# Mutational analysis of a minibinder against a Streptomyces response regulator

Target sequence: MTGAFDHLTPREREVLLKIASGLTNAEIGAELGVTTGTVKTDVNGLLTKLGLRDRVQATILAYESGLIRPRTS

Starting minibinder sequence: SLAQAIEDQLEVSVLNHVQDAEIRAKKTDSRARRIRIKQRAIRKIKKALARMKDKRRRARVYRRIPNRVARIAD

This is the structural model for those sequences.
């Protein structure tokens, strides 16, 4: 459901996209200029808002909803 | 593919567990706490590896992390 992401803050949306792109929490933190612990809190928050248990489920949702564009090699 | 993305995420979960354990271990001088941190990380890593369907990739991931995890309690 494409509206499922409406409750995410802009930061949470950015974090979700980086998760689905395959970045570790440390890598996300480096890109955003925050600690790995801050990223972990953001990840847990967005998972809770989406009703998901882990980043694998978040990635599946991103693919099924069309949030993630197909990558070229 | 979605299947490849799922396997990528399981490997990322393993790396996150190692990194989280390393960070937590640096915050304590207690060897007993570092041992508990190590043991919890091993359990989480094994759980993530068990979800991987690509056996060759799973074996490569399993072989690459033991030294980092072992050092957490040192």
């Amino acid at each position: 459901m494409t509206g499922a992401f409406d409750h995410l803050t802009p930061r949470e949306r950015e974090v979700l996209l980086k998760i689905a792109s395959g970045l570790t929490n440390a890598e996300i933190g480096a890109e955003l200029g925050v600690t790995t612990g801050t990223v972990k809190t953001d990840v847990n928050g967005l998972l809770t808002k989406l009703g998901l248990r882990d980043r694998v489920q978040a990635t599946i949702l991103a693919y099924e909803s069309g949030l993630i564009r197909p990558r070229t090699s | 593919s979605l299947a490849q993305a799922i396997e990528d995420q399981l490997e990322v979960s393993v790396l996150n567990h190692v990194q989280d354990a390393e960070i937590r271990a640096k915050k304590t001088d207690s060897r007993a706490r570092r041992i508990r941190i190590k043991q919890r990380a091993i359990r989480k890593i094994k759980k993530a590896l068990a979800r991987m369907k690509d056996k060759r990739r799973r074996a490569r991931v399993y072989r690459r992390i033991p030294n980092r995890v072992a050092r957490i309690a040192d």

The target was a Streptomyces response regulator transcription factor, or possibly one domain of it. Its site comprised a hydrophobic patch (Val56, Ile60 and Tyr63, beside Thr59), a polar stretch around Thr24 and Asn25, and the charged residues Lys40, Asp54 and Arg55. The 74-residue binder laid its first helix across this surface, with Leu2, Ala5, Ile6 and Leu10 on the patch and Val12, Leu15 and Asn16 on the polar stretch. Binder Asp20 and Arg51 formed salt bridges with target Lys40 and Asp54, respectively. All structures and all effects on binding described here were computed rather than measured.

(1) A3S, A5L and R24E, applied to the starting design, greatly reduced predicted binding. Binder Ala5 had rested against target Tyr63, binder Arg24 had lain near the like-charged target Lys40, and binder Ala3 had no stable contact. The mutant could not be placed reliably on the target, leaving the responsible change unidentified.

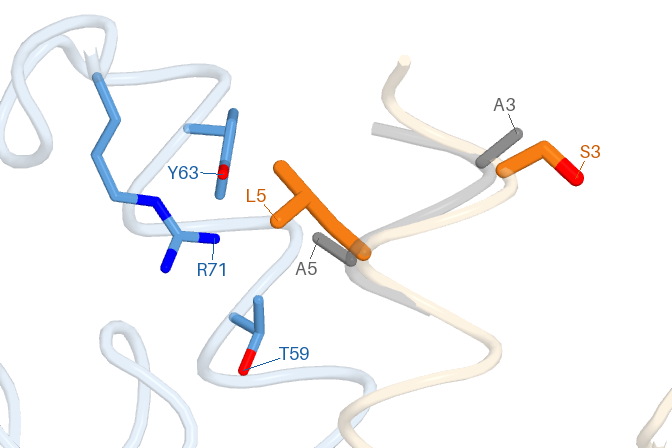
Binder A5L and A3S overlaid on the earlier pose near target Thr59, Tyr63 and Arg71, with old side chains gray, new ones orange and target residues blue. These views use one predicted model apiece and draw its polar contacts as dashes; the text counts only contacts that most of the models share.

(2) With A5F, I6D and Q19H, the design ranked far worse and had no dependable binding mode. Binder Ile6 had packed against target Val56 and Ile60, where a charged aspartate would plausibly be costly. Enlarging binder Ala5 beside target Tyr63, or replacing the peripheral binder Gln19, may also have contributed.

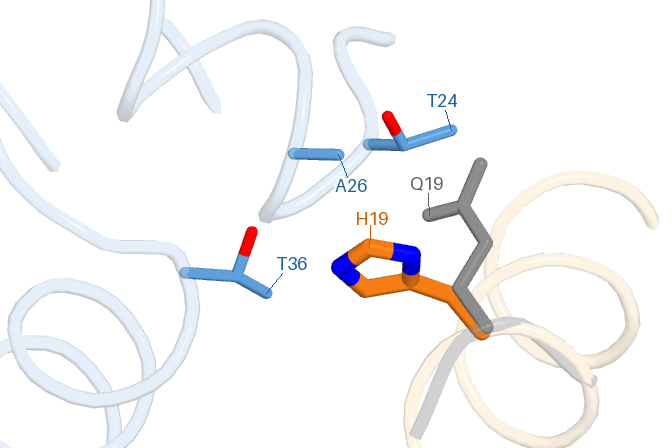
Binder Q19H overlaid on the earlier pose, with target Thr24, Ala26 and Thr36.

(3) V12S and R71K were predicted to be damaging. Binder Val12 had packed against target Gly22, Thr24 and Arg55; serine kept only the Thr24 packing and hydrogen-bonded to the Gly22 backbone. Binder Gln9 and Ile23 also lost their packing against target Thr59 and Thr36, respectively. Binder position 71 had no stable contact, making V12S the likelier cause.

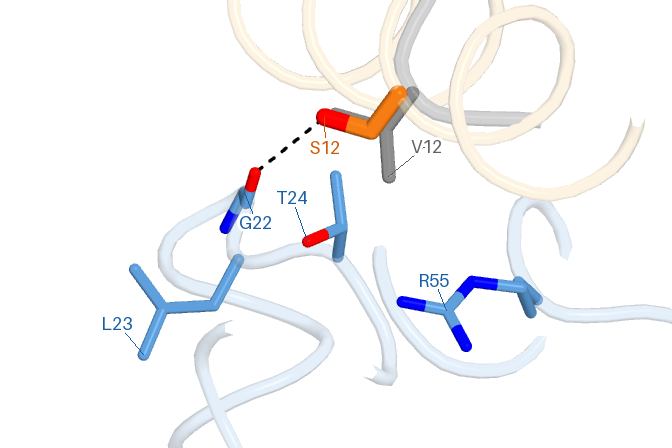
Binder V12S beside target Gly22, Leu23, Thr24 and Arg55.

(4) S1A with L2I ranked far worse. Binder Ser1 had only grazed target Tyr63, whereas binder Leu2 had engaged both that ring and target Ile60. Isoleucine, which branches closer to the backbone, may have fitted poorly, although no reliable complex emerged to show this.

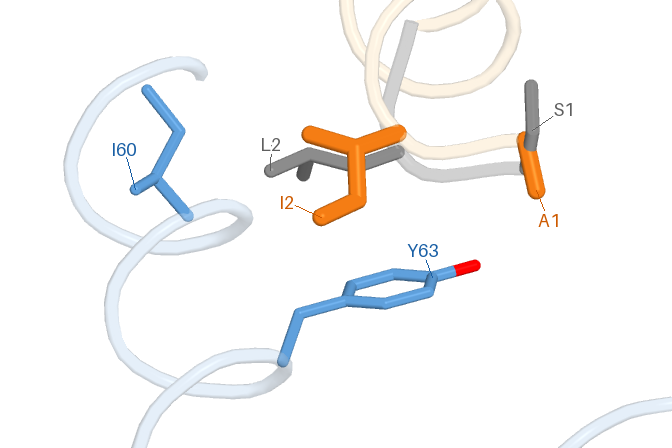
Binder L2I and S1A overlaid on the earlier pose, with target Ile60 and Tyr63.

(5) Q9A, V12S and P66A greatly improved predicted binding, and this design replaced the starting one as the running best. Binder Gln9 had hydrogen-bonded to target Arg55, Thr59 and the Ile19 backbone; alanine simply packed against target Val56. Binder Ser12 retained contact with target Thr24, and binder Asn16 gained a hydrogen bond to target Asn25. Because V12S had fared poorly in design 3 and binder position 66 made no stable contact, Q9A was the likeliest contributor, though it was not isolated. A smaller residue may have let the helix settle more favorably.

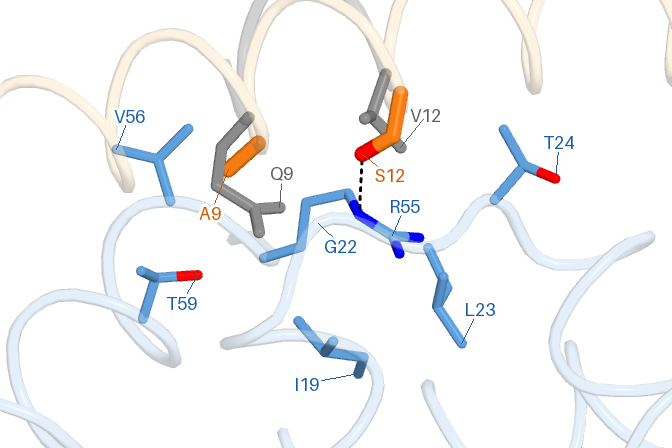
Binder Q9A and V12S among target Ile19, Thr24, Arg55, Val56 and Thr59.

(6) S12I and Q19M were predicted to be severely damaging, leaving no well-defined complex. Binder Ser12 had sat against target Thr24, and isoleucine may have crowded that loop. Binder Gln19 had only brushed target Ala26 and Thr36, but an effect of methionine could not be excluded.

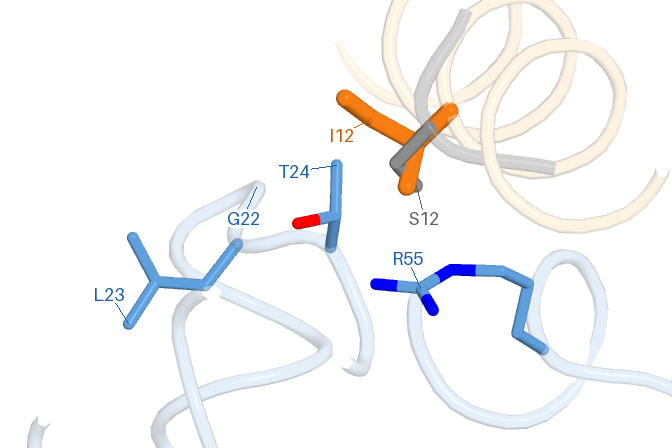
Binder S12I beside target Gly22, Leu23, Thr24 and Arg55.

(7) D8S and L10S reduced predicted binding. Binder position 8 remained marginal, while serine at position 10 largely gave up the leucine's contact with target Val56. This loss of hydrophobic cover probably outweighed new packing between binder Ala9 and target Thr59.

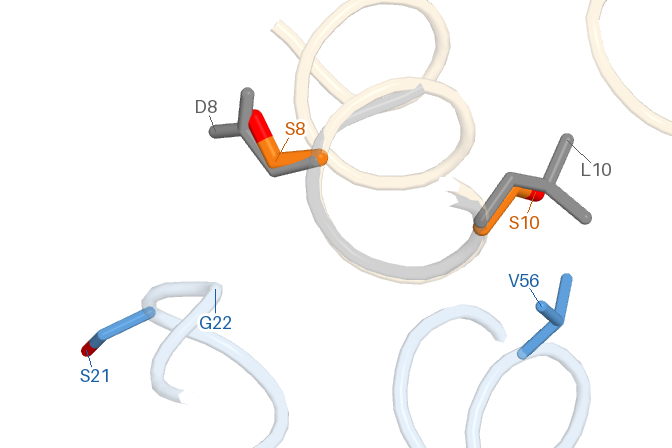
Binder L10S and D8S with target Ser21, Gly22 and Val56.

(8) A5M, D8N and L10W left predicted binding essentially unchanged and were not retained. Binder Met5 reached beyond target Tyr63 to Ala20, Thr59 and Ile68, binder Trp10 kept the contact with target Val56, and binder Asn8 stayed peripheral. However, binder Arg51 lost its salt bridge to target Asp54, possibly offsetting the added packing.

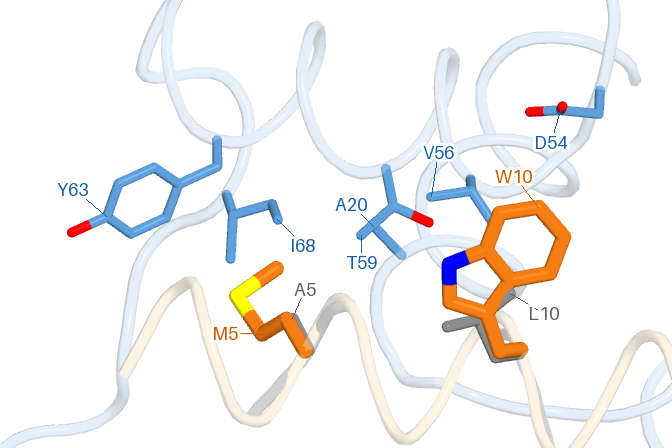
Binder A5M and L10W with target Ala20, Asp54, Val56, Thr59, Tyr63 and Ile68.

(9) The design carrying A9Q, S12A and N16D ranked worse. Binder Gln9 packed against target Arg55 and Val56 without recovering its original hydrogen bonds, and binder Ala12 still met target Thr24. Binder Asp16 exchanged the hydrogen bond to the target Asn25 side chain for a salt bridge with target Arg55. Either that exchange or the renewed bulk at position 9 could explain the decline.

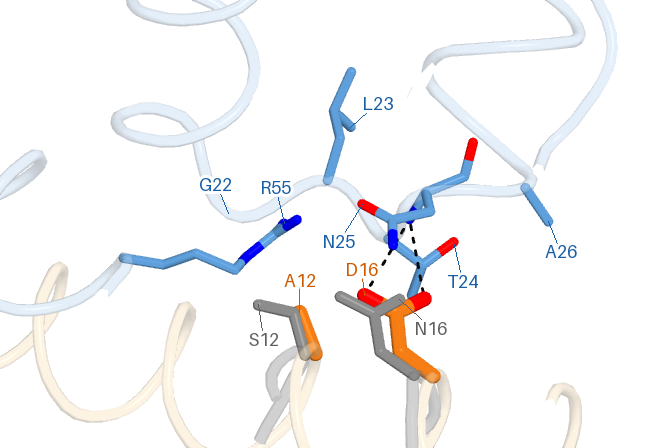
Binder N16D and S12A near target Thr24, Asn25 and Arg55.

(10) L2M, Q19L and R24E were predicted to be tolerated but brought no gain and were not kept. Binder Met2 preserved the packing against target Ile60 and Tyr63, and binder Leu19 stayed at the margin. Replacing binder Arg24 removed a positive charge near target Lys40, but the glutamate formed no stable contact in return.

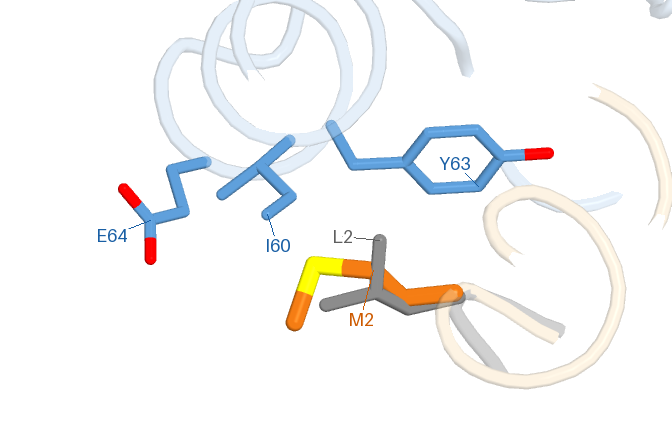
Binder L2M beside target Ile60, Tyr63 and Glu64.

(11) After L2P, N16D and Q19E, predicted binding was reduced. Binder Pro2 lost contact with target Ile60 and scarcely reached Tyr63, which probably weakened this end of the interface. Binder Asp16 again traded a hydrogen bond to target Asn25 for pairing with target Arg55, while binder Glu19 remained peripheral.

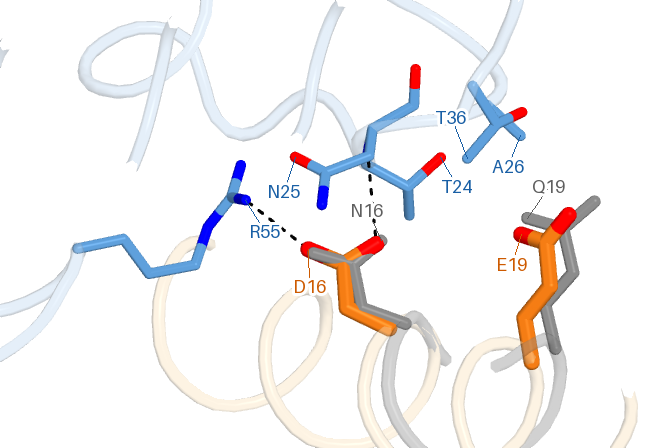
Binder N16D and Q19E with target Thr24, Asn25, Ala26, Thr36 and Arg55.

(12) L10I with N16Y ranked far worse and yielded no credible bound arrangement. Binder Asn16 had hydrogen-bonded to both the backbone and side chain of target Asn25, a geometry that a large tyrosine ring was unlikely to reproduce. Altered packing of binder position 10 against target Val56 may have added to the loss.

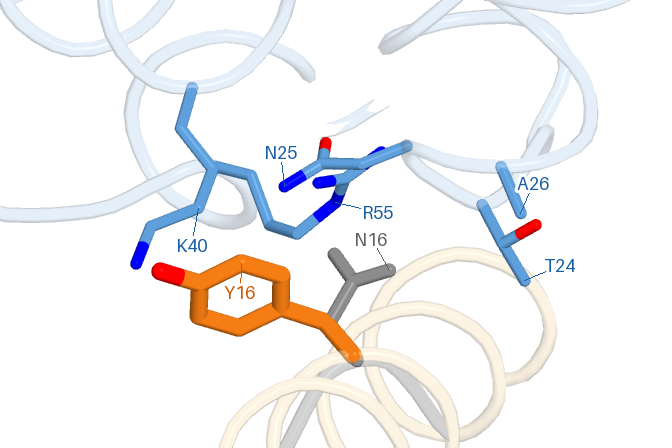
Binder N16Y overlaid on the earlier pose near target Thr24, Asn25, Lys40 and Arg55.

(13) L2F and I6A sharply reduced predicted binding, and the binder's placement became uncertain. Both original side chains had lain against target Ile60. Enlarging one while shortening the other may have spoiled their joint fit, even though both stayed nonpolar.

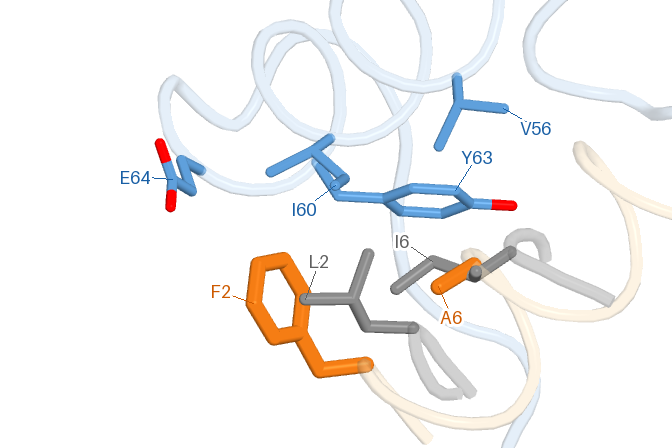
Binder L2F and I6A with target Val56, Ile60, Tyr63 and Glu64.

(14) S12V, N16D and D20E were predicted to be damaging. Binder Val12 added packing against target Gly22, Leu23 and Arg55, and binder Glu20 preserved the salt bridge to target Lys40. Binder Asp16 once more paired with target Arg55 while losing a hydrogen bond to target Asn25. Its recurrence in poorer designs suggested a preference for the neutral amide, although N16D was never tested alone.

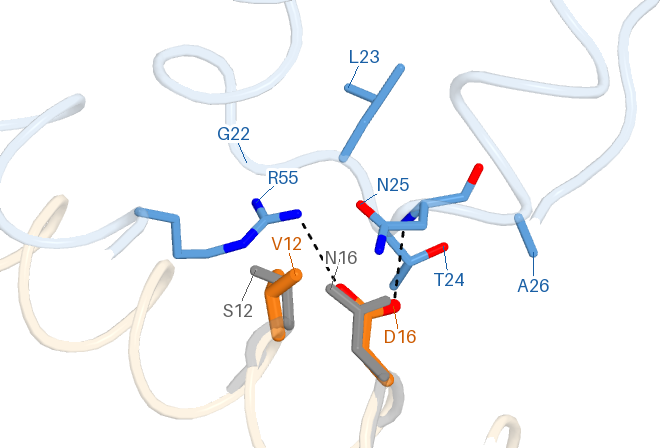
Binder N16D and S12V with target Gly22, Leu23, Thr24, Asn25 and Arg55.

(15) L15G and N16K ranked far worse, with no trustworthy complex. Binder Leu15 and Asn16 had both rested on target Thr24. Glycine removed a packing side chain and may have destabilized the helix, while lysine probably disrupted the bonds to target Asn25 and brought positive charge near target Arg55.

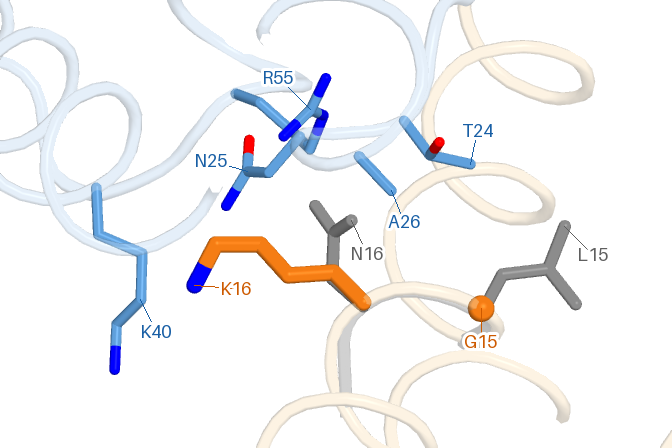
Binder N16K and L15G overlaid on the earlier pose near target Thr24, Asn25, Lys40 and Arg55.

(16) Q19L and R24G were predicted to be advantageous and were carried into the running best. Binder Leu19 only skimmed target Ala26, and binder Gly24 made no stable contact, so new packing did not explain the gain. Relief of repulsion between binder Arg24 and target Lys40 was plausible but not a full explanation, since design 10 had also removed that arginine and introduced Leu19 without benefit.

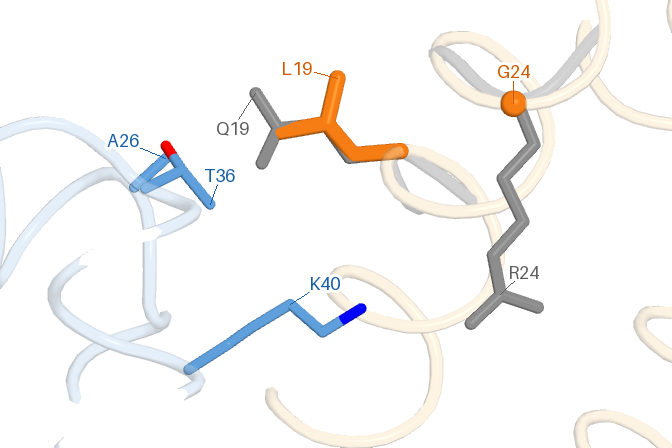
Binder Q19L and R24G with target Ala26, Thr36 and Lys40.

(17) A5T, L19M and R51W greatly reduced predicted binding, and no reliable orientation remained. Binder Arg51, on the second helix, had paired with target Asp54 and packed against target Val56; tryptophan could not supply that salt bridge. Because design 8 had tolerated losing the bridge, the ring's bulk, binder Thr5 beside target Tyr63, or binder Met19 may also have mattered.

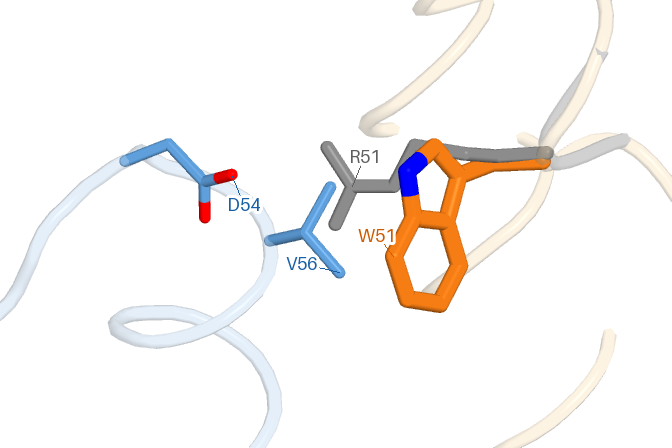
Binder R51W overlaid on the earlier pose, with target Asp54 and Val56.

Design 16 was the best overall and ranked far better than the starting design, with a confidently predicted interface. It carried Q9A, V12S, Q19L, R24G and P66A.

Final minibinder sequence: SLAQAIEDALESSVLNHVLDAEIGAKKTDSRARRIRIKQRAIRKIKKALARMKDKRRRARVYRRIANRVARIAD

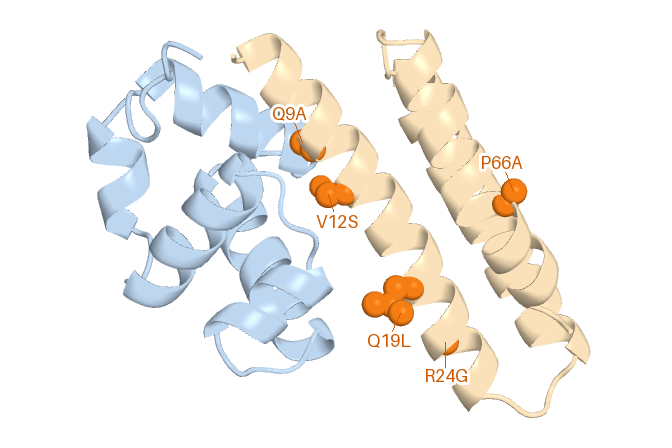
The whole final complex, with the target pale blue, the binder pale orange and side chains that differ from the start as orange spheres.

Overall, the predictions favored a helix presenting a well-fitted nonpolar face to target Val56, Ile60 and Tyr63, built from binder Leu2, Ile6 and Leu10 with small alanines at positions 5 and 9. Methionine at binder position 2 or 5 and tryptophan at 10 were tolerated in the combinations tried. At the polar stretch, they favored binder Ser12 and Leu15 against target Thr24, and binder Asn16 hydrogen-bonded to target Asn25. The serine, favored only in designs that also had Ala9, hydrogen-bonded to target Arg55 in the final model. Binder Asp20 and Arg51 supplied charges complementary to target Lys40 and Asp54, and the best design had no positive charge at binder position 24.

Since mutations were always made together, the features to avoid were inferred from combinations. The predictions disfavored short or polar side chains at binder positions 6 and 10, isoleucine, proline or phenylalanine at 2, branched residues at 12 once Ala9 was present, and every tested replacement of Asn16. Extra packing or an added salt bridge did not reliably improve predicted binding.